# Side chains at the interface of a nanobody and ribosomal protein bS16

A phenylalanine stands on a loop of our target, just after a proline, offering a flat, oily ring in a site otherwise rich in lysine and arginine. The target is bS16, a protein of the small subunit of the bacterial ribosome, and the binder is a nanobody.

Target sequence: MIKIRLSRHGMKKKPFYQIIIANVRSSRNGKFIERVGFFNPFAKKNEEKIRISTKRIQYWLEKGAKKTNRIKNLLIQFKKISSNNIKI

Starting nanobody: QVQLQESGGGLVQPGGSLRLSCAASGDVASIFGMGWYRQSPGKQRELVATIMEEGETDHVYSVKGRFTISRENAKNAWYLQMNSLKPEDTGVYYCHAAFMLRPGSWGQGTQVTVSS

All structures and binding outcomes here are computed predictions, and none is measured in an experiment. Numbering runs sequentially along each chain, without an antibody numbering scheme.

At the start, the binder's CDR2 loop sets acidic side chains against the target's Arg8 and Arg70. Its CDR1 and CDR3 loops reach a hydrophobic patch around the target's Phe39 and Leu74, while CDR2 and CDR3 share that loop phenylalanine, Phe42. Each round makes one or more swaps in the template, meaning the best binder so far.

## Round 1: T50S+E53K+L101Y

Predicted binding after T50S+E53K+L101Y is far worse than that of the template, and the variant has no reliable pose. In the template, Thr50 rests on the target's Pro15 and Phe42, Glu53 forms a salt bridge with its Arg70, and Leu101 lies against its hydrophobic patch. A lysine facing arginine is a plausible source of repulsion, but the swaps cannot be judged separately.

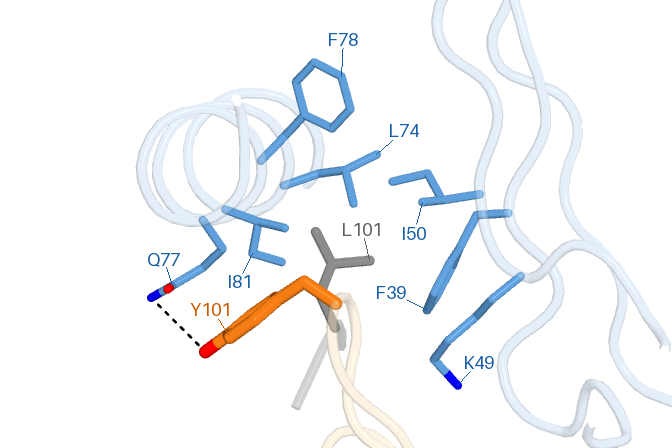
L101Y near the target's Phe39, Leu74 and Phe78, with the old side chain gray, the new one orange and target residues blue. Throughout, dashed lines are the polar contacts of just the one model drawn; the discussion ignores those that don't recur across predictions.

## Round 2: E53W

Computed binding strength for the E53W variant is far lower than for the template. No dependable pose emerges. Tryptophan is bulky and uncharged, so it cannot replace the salt bridge from CDR2 to the target's Arg70. Both replacements of Glu53 remove its charge, suggesting that an acid matters here.

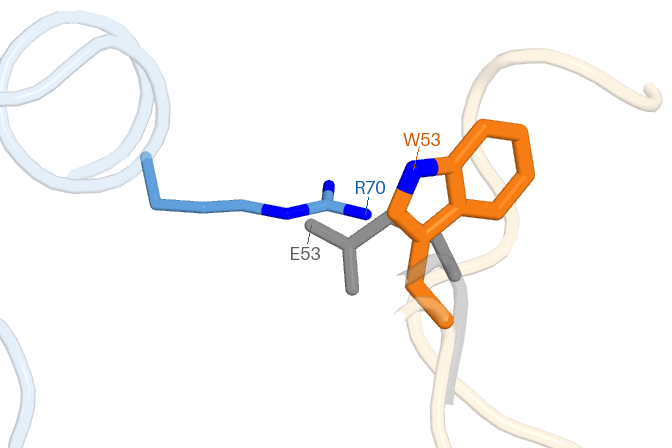
E53W beside the target's Arg70.

## Round 3: F99L

With F99L in place, the target is predicted to be engaged far worse than by the template. In CDR3, Phe99 only grazes the target's Lys49, and leucine only grazes its Gln77. Elsewhere, the binder's Met52 gains the target's Tyr17, while Glu54 stops packing on the target's Arg70. These modest changes do not explain so large a loss.

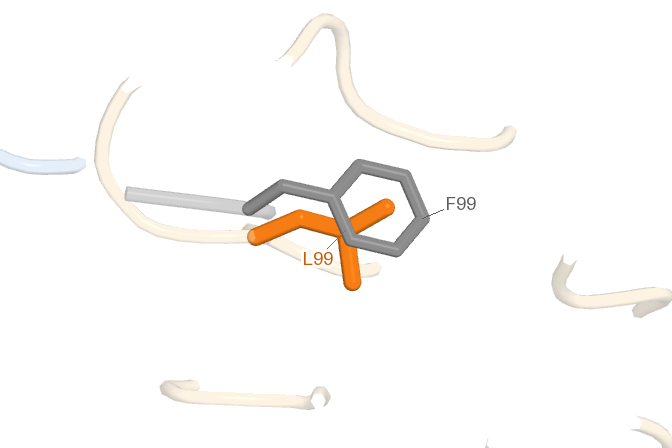
F99L, with no target residue near enough to draw.

## Round 4: M34A

Consider M34A, which is expected to worsen binding greatly. The variant finds no trustworthy pose, although Met34 of CDR1 hardly reaches the target's Phe42. This position usually points into a nanobody's core, so shrinking it may remove support from beneath the binding loops.

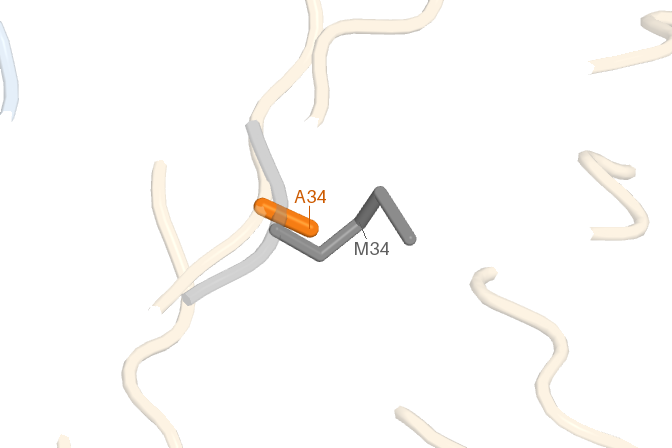
M34A, with no target residue within drawing range.

## Round 5: F32W+E54S+L101F

Modelled binding after F32W+E54S+L101F is worse than that of the template. In CDR1, Phe32 lies on the target's Tyr17, Phe39, Pro41 and Arg70. Tryptophan keeps Phe39 and Arg70, adds Leu6, Asn73 and Leu74, and hydrogen-bonds to Gln77.

The binder's Phe101 reaches the target's Ile52 and Ile81 but gives up leucine's hold on Phe39 and Leu74. Ser54 loses the salt bridge to the target's Arg70. That lost charge may outweigh the new packing, though no swap is isolated.

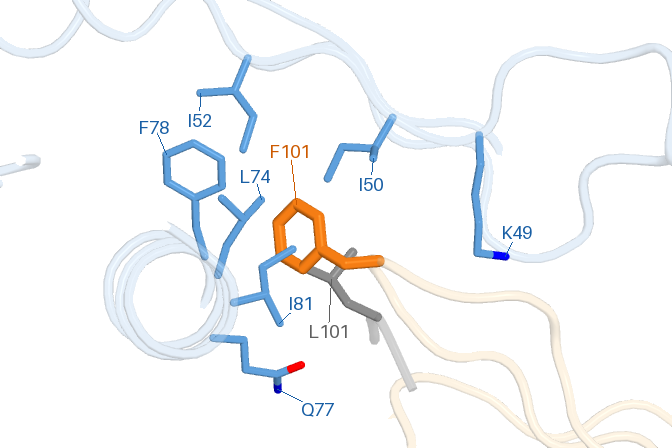
L101F among the target's Ile50, Ile52, Gln77, Phe78 and Ile81.

## Round 6: D58H

Predicted binding strength for the D58H variant is lower than for the template. Asp58 of CDR2 forms a salt bridge with the target's Arg8. Histidine instead leans on the target's Lys13 and Pro15 and hydrogen-bonds to the Lys13 backbone. On such a basic surface, a mostly neutral ring appears to be a poor trade for a carboxylate.

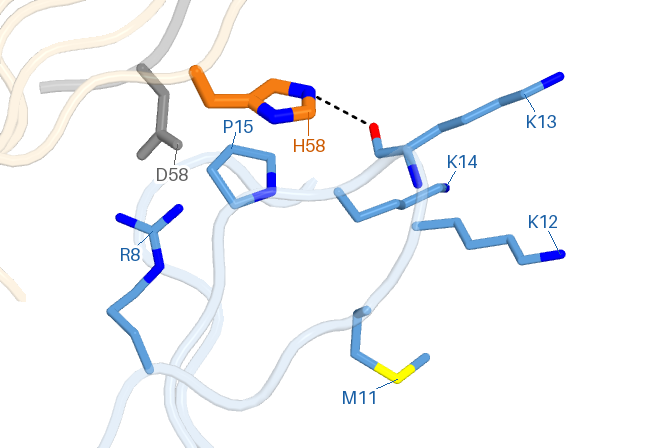
D58H near the target's Arg8, Lys13 and Pro15.

## Round 7: M34S

With M34S in place, modelled engagement of the target is far worse than with the template. As with alanine, no convincing pose is found. Serine is small and polar, and the result again suggests that the binder needs methionine's hydrophobic bulk for its own structure.

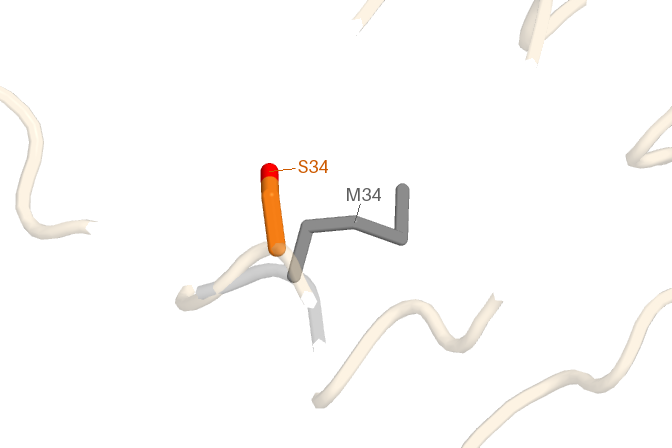
M34S laid onto the earlier design's pose, with no target residue close enough to show.

## Round 8: E54D+F99E+M100V

Consider E54D+F99E+M100V, which is predicted to improve binding. The binder's Asp54 keeps both the packing and the salt bridge with the target's Arg70. Glu99 takes over the backbone hydrogen bond to the target's Lys49 from position 100, and adds negative charge near a basic surface.

Met100 stretches across the target's Phe39, Arg70, Asn73, Leu74 and Gln77. The compact valine releases Arg70 and Asn73 and gains Phe78. Meanwhile, the binder's Phe32 shifts onto the target's Asn73 and Leu74, leaving Tyr17, Pro41 and Arg70. The loops may now share the patch more comfortably, but credit belongs to the whole set, which becomes the template.

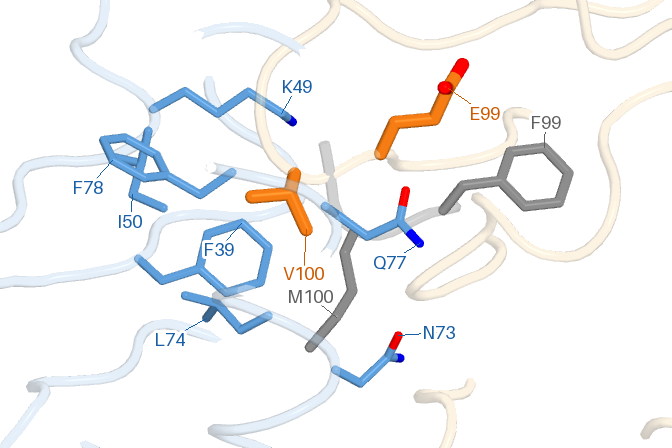
M100V+F99E near the target's Phe39, Lys49, Leu74 and Phe78.

## Round 9: G35M+D58Y+L101R

Computed binding after G35M+D58Y+L101R is far worse than that of the template, with no reliable pose. The binder's Gly35 just brushes the target's Phe42, and methionine may crowd that space. Tyr58 removes the acid paired with the target's Arg8, while Arg101 replaces a leucine that now rests on its Phe78 and Ile81. Any of these could contribute.

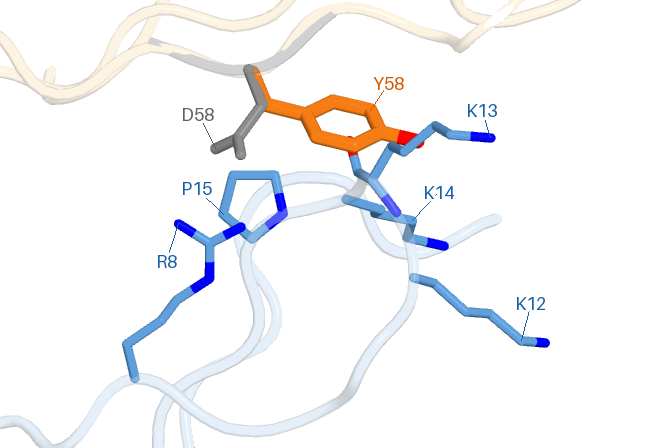
D58Y laid onto the earlier design's pose, near the target's Arg8, Lys13 and Pro15.

## Round 10: L101K

Modelled binding strength for the L101K variant is higher than for the template. Leucine's packing on the target's Phe78 and Ile81 is lost, and lysine only skims Lys49 and Ile81. Its neighbor Val100, however, gains the target's Ile50 and Ile81 while releasing Leu74, and the binder's Phe32 gains the target's Gln77.

Lysine's own contacts do not explain the gain. It may help by letting the neighboring valine settle into the patch. This variant becomes the template.

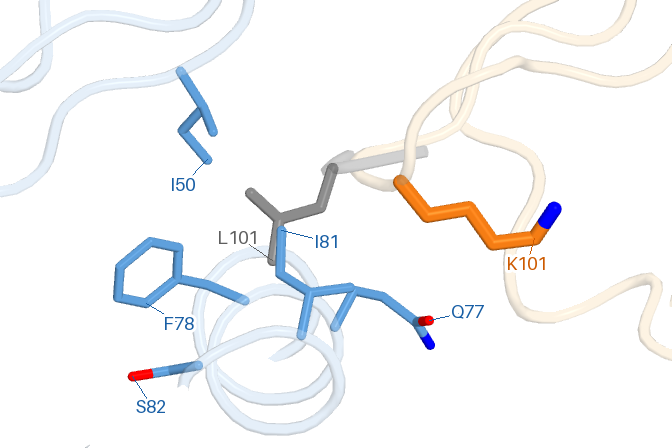
L101K near the target's Gln77, Phe78 and Ile81.

## Round 11: M52L

With M52L in place, the target is expected to be engaged far worse than by the template. Met52 of CDR2 lies on the target's Pro15, Tyr17, Pro41 and Phe42. Leucine keeps them all and adds Arg8.

The losses lie elsewhere: the binder's Phe32, Leu47 and Thr50 let go of the target's Gln77, Lys14 and Pro15, respectively. The binder's Arg102 also approaches the like-charged target Lys49. A branched side chain may tilt the binder where flexible methionine adapts, a cost that a new salt bridge from Asp27 to the target's Lys80 does not seem to repay.

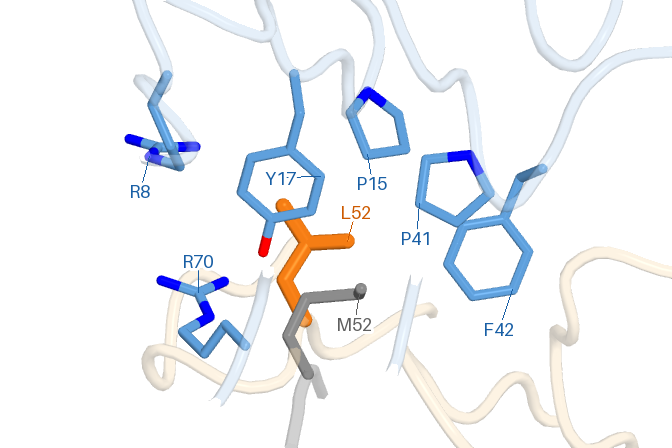
M52L among the target's Arg8, Pro15, Tyr17, Pro41 and Phe42.

## Round 12: E99W+V100L+K101A

Consider E99W+V100L+K101A, which is computed to weaken binding sharply. In CDR3, Trp99 keeps the backbone hydrogen bond to the target's Lys49 but has no charge. Leu100 moves toward the target's Asn73 and Leu74, abandoning Ile50, Phe78 and Ile81, while Ala101 settles on Gln77, Phe78 and Ile81. The binder's Arg102 loses its hydrogen bond to the target's Lys44 backbone. The arrangement resembles the starting CDR3, so these swaps together may undo the earlier repacking.

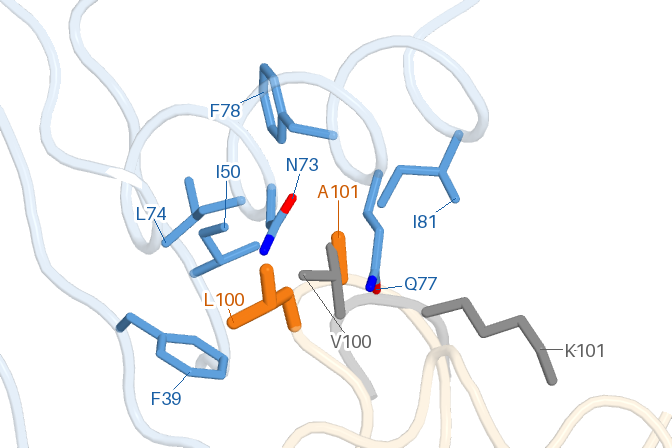
V100L+K101A beside the target's Phe39, Leu74, Phe78 and Ile81.

## Round 13: G33R

Predicted binding after G33R is far worse than that of the template, and no credible pose remains. Gly33 of CDR1 lies at the edge of contact with the target's Phe42. Arginine probably has no room here, and it also brings positive charge toward a basic protein.

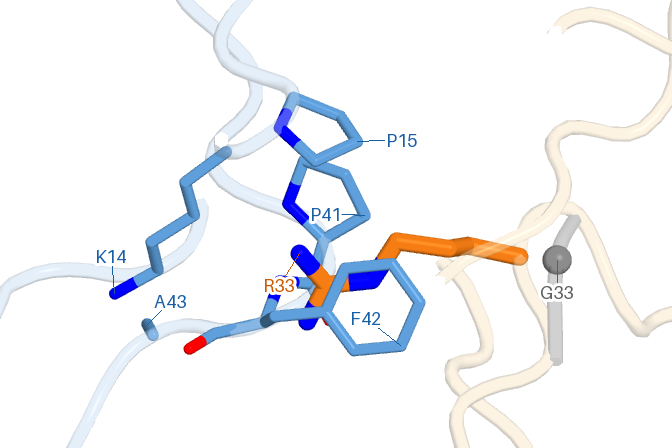
G33R laid onto the earlier design's pose, near the target's Pro15, Pro41 and Phe42.

## Round 14: V100D

Expected binding strength for the V100D variant is far lower than for the template. The variant lacks a dependable pose. The binder's Val100 nestles among the target's Phe39, Ile50, Gln77, Phe78 and Ile81. Aspartate is similar in size, but burying its charge in these largely oily surroundings is probably costly, however basic the target is overall.

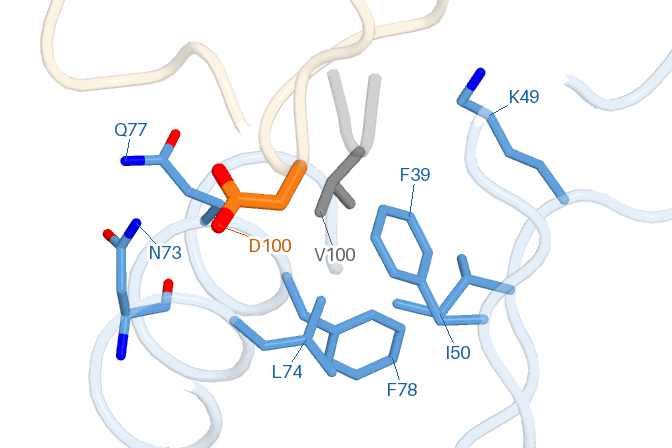
V100D laid onto the earlier design's pose, near the target's Phe39, Ile50 and Phe78.

## Round 15: G33A

With G33A in place, predicted engagement of the target is far worse than with the template. The added methyl group packs on the target's Phe42, but the binder's Met52 loses that ring. Its Phe32 and Val100 also lose the target's Gln77 and Ile50, respectively, although Lys101 gains the target's Phe78 and Ile81. Alanine and arginine together suggest that position 33 needs either the empty space or the backbone freedom of glycine.

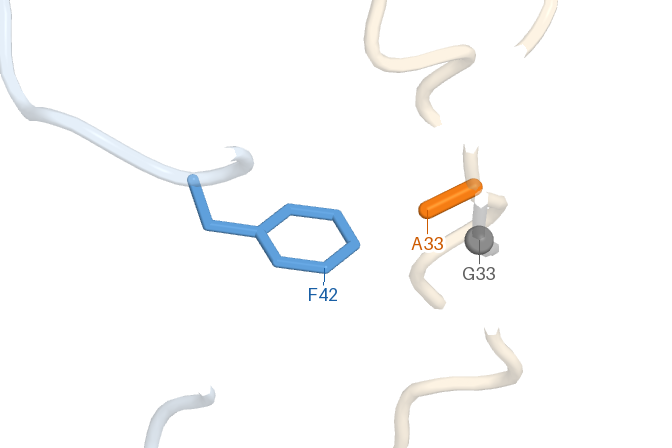
G33A beside the target's Phe42.

## Round 16: F32M

Consider F32M, which is predicted to leave binding about the same. Methionine keeps phenylalanine's contacts with the target's Phe39, Asn73 and Leu74 and drops Gln77. Nearby, the binder's Asp27 gains a salt bridge to the target's Lys80, and Ala29 gains a backbone hydrogen bond to its Asn73. Hydrophobic bulk seems to matter more here than an aromatic ring. The template keeps Phe32.

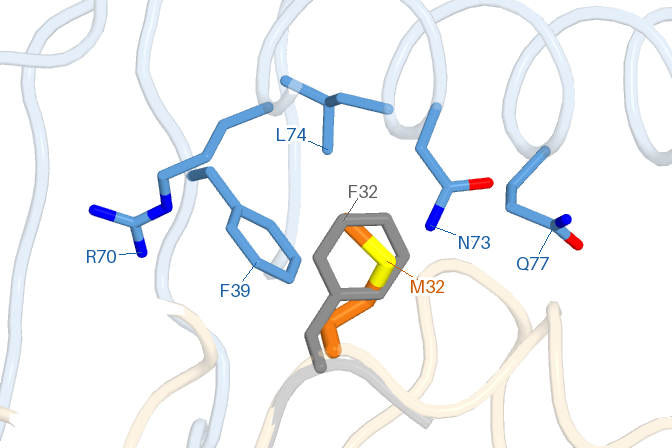
F32M near the target's Phe39, Asn73, Leu74 and Gln77.

## Round 17: F32Y+H59R+H96Y

Modelled binding after F32Y+H59R+H96Y is worse than that of the template. The binder's Tyr32 preserves the old packing and adds hydrogen bonds to the backbone of the target's Asn73 and Leu74. Arg59 in CDR2, like histidine, scarcely meets the target's Lys13. Tyr96 in CDR3 stays on the target's Phe42 and hydrogen-bonds to its Lys49. These contacts do not explain the decline, though burying hydroxyl groups or adding positive charge could offset the new bonds.

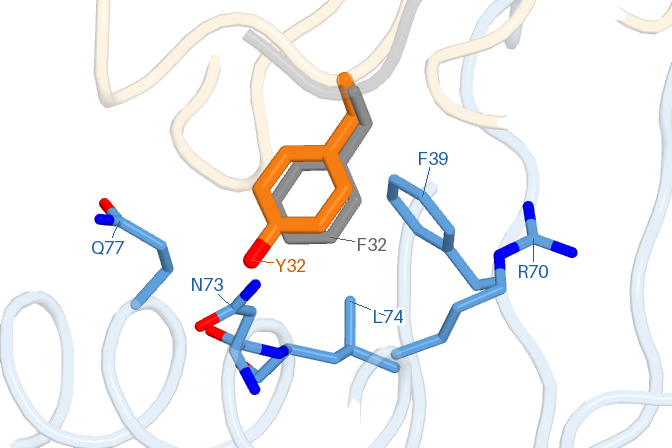
F32Y near the target's Phe39, Asn73, Leu74 and Gln77.

## What the predictions favor

The best design is the template from round 10, carrying E54D+F99E+M100V+L101K. It is predicted to bind far better than the start, and its modelled interface is a confident one.

Final nanobody: QVQLQESGGGLVQPGGSLRLSCAASGDVASIFGMGWYRQSPGKQRELVATIMEDGETDHVYSVKGRFTISRENAKNAWYLQMNSLKPEDTGVYYCHAAEVKRPGSWGQGTQVTVSS

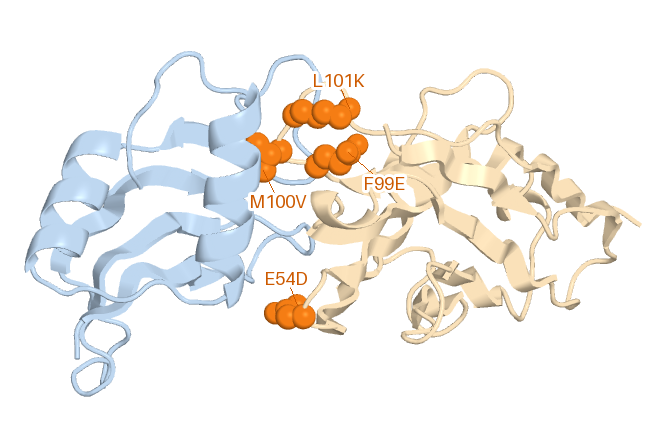
The final complex, with the target pale blue, the binder pale orange and side chains that differ from the start as orange spheres.

The predictions favor acids opposite the target's arginines: the binder's Glu53 and Asp54 at Arg70, and Glu56 and Asp58 at Arg8. Around the target's Phe42, they favor a close fit from the binder's Thr50, Met52, His96 and Ala98, with glycine at 33 and methionine kept at 34.

For the target's hydrophobic patch, they favor phenylalanine or methionine at binder position 32 and a compact valine at 100, with lysine beside it at 101. At the rim, the binder's Glu99 makes a backbone hydrogen bond to the target's Lys49, and Arg102 bonds to the backbone of the target's Lys44 and Glu47.

The changes to avoid are removing the CDR2 acids, burying charge at 100, adding a side chain at 33, shrinking 34 and putting a branched leucine at 52. An added contact deserves trust only when the rest of the modelled interface holds and predicted binding improves with it.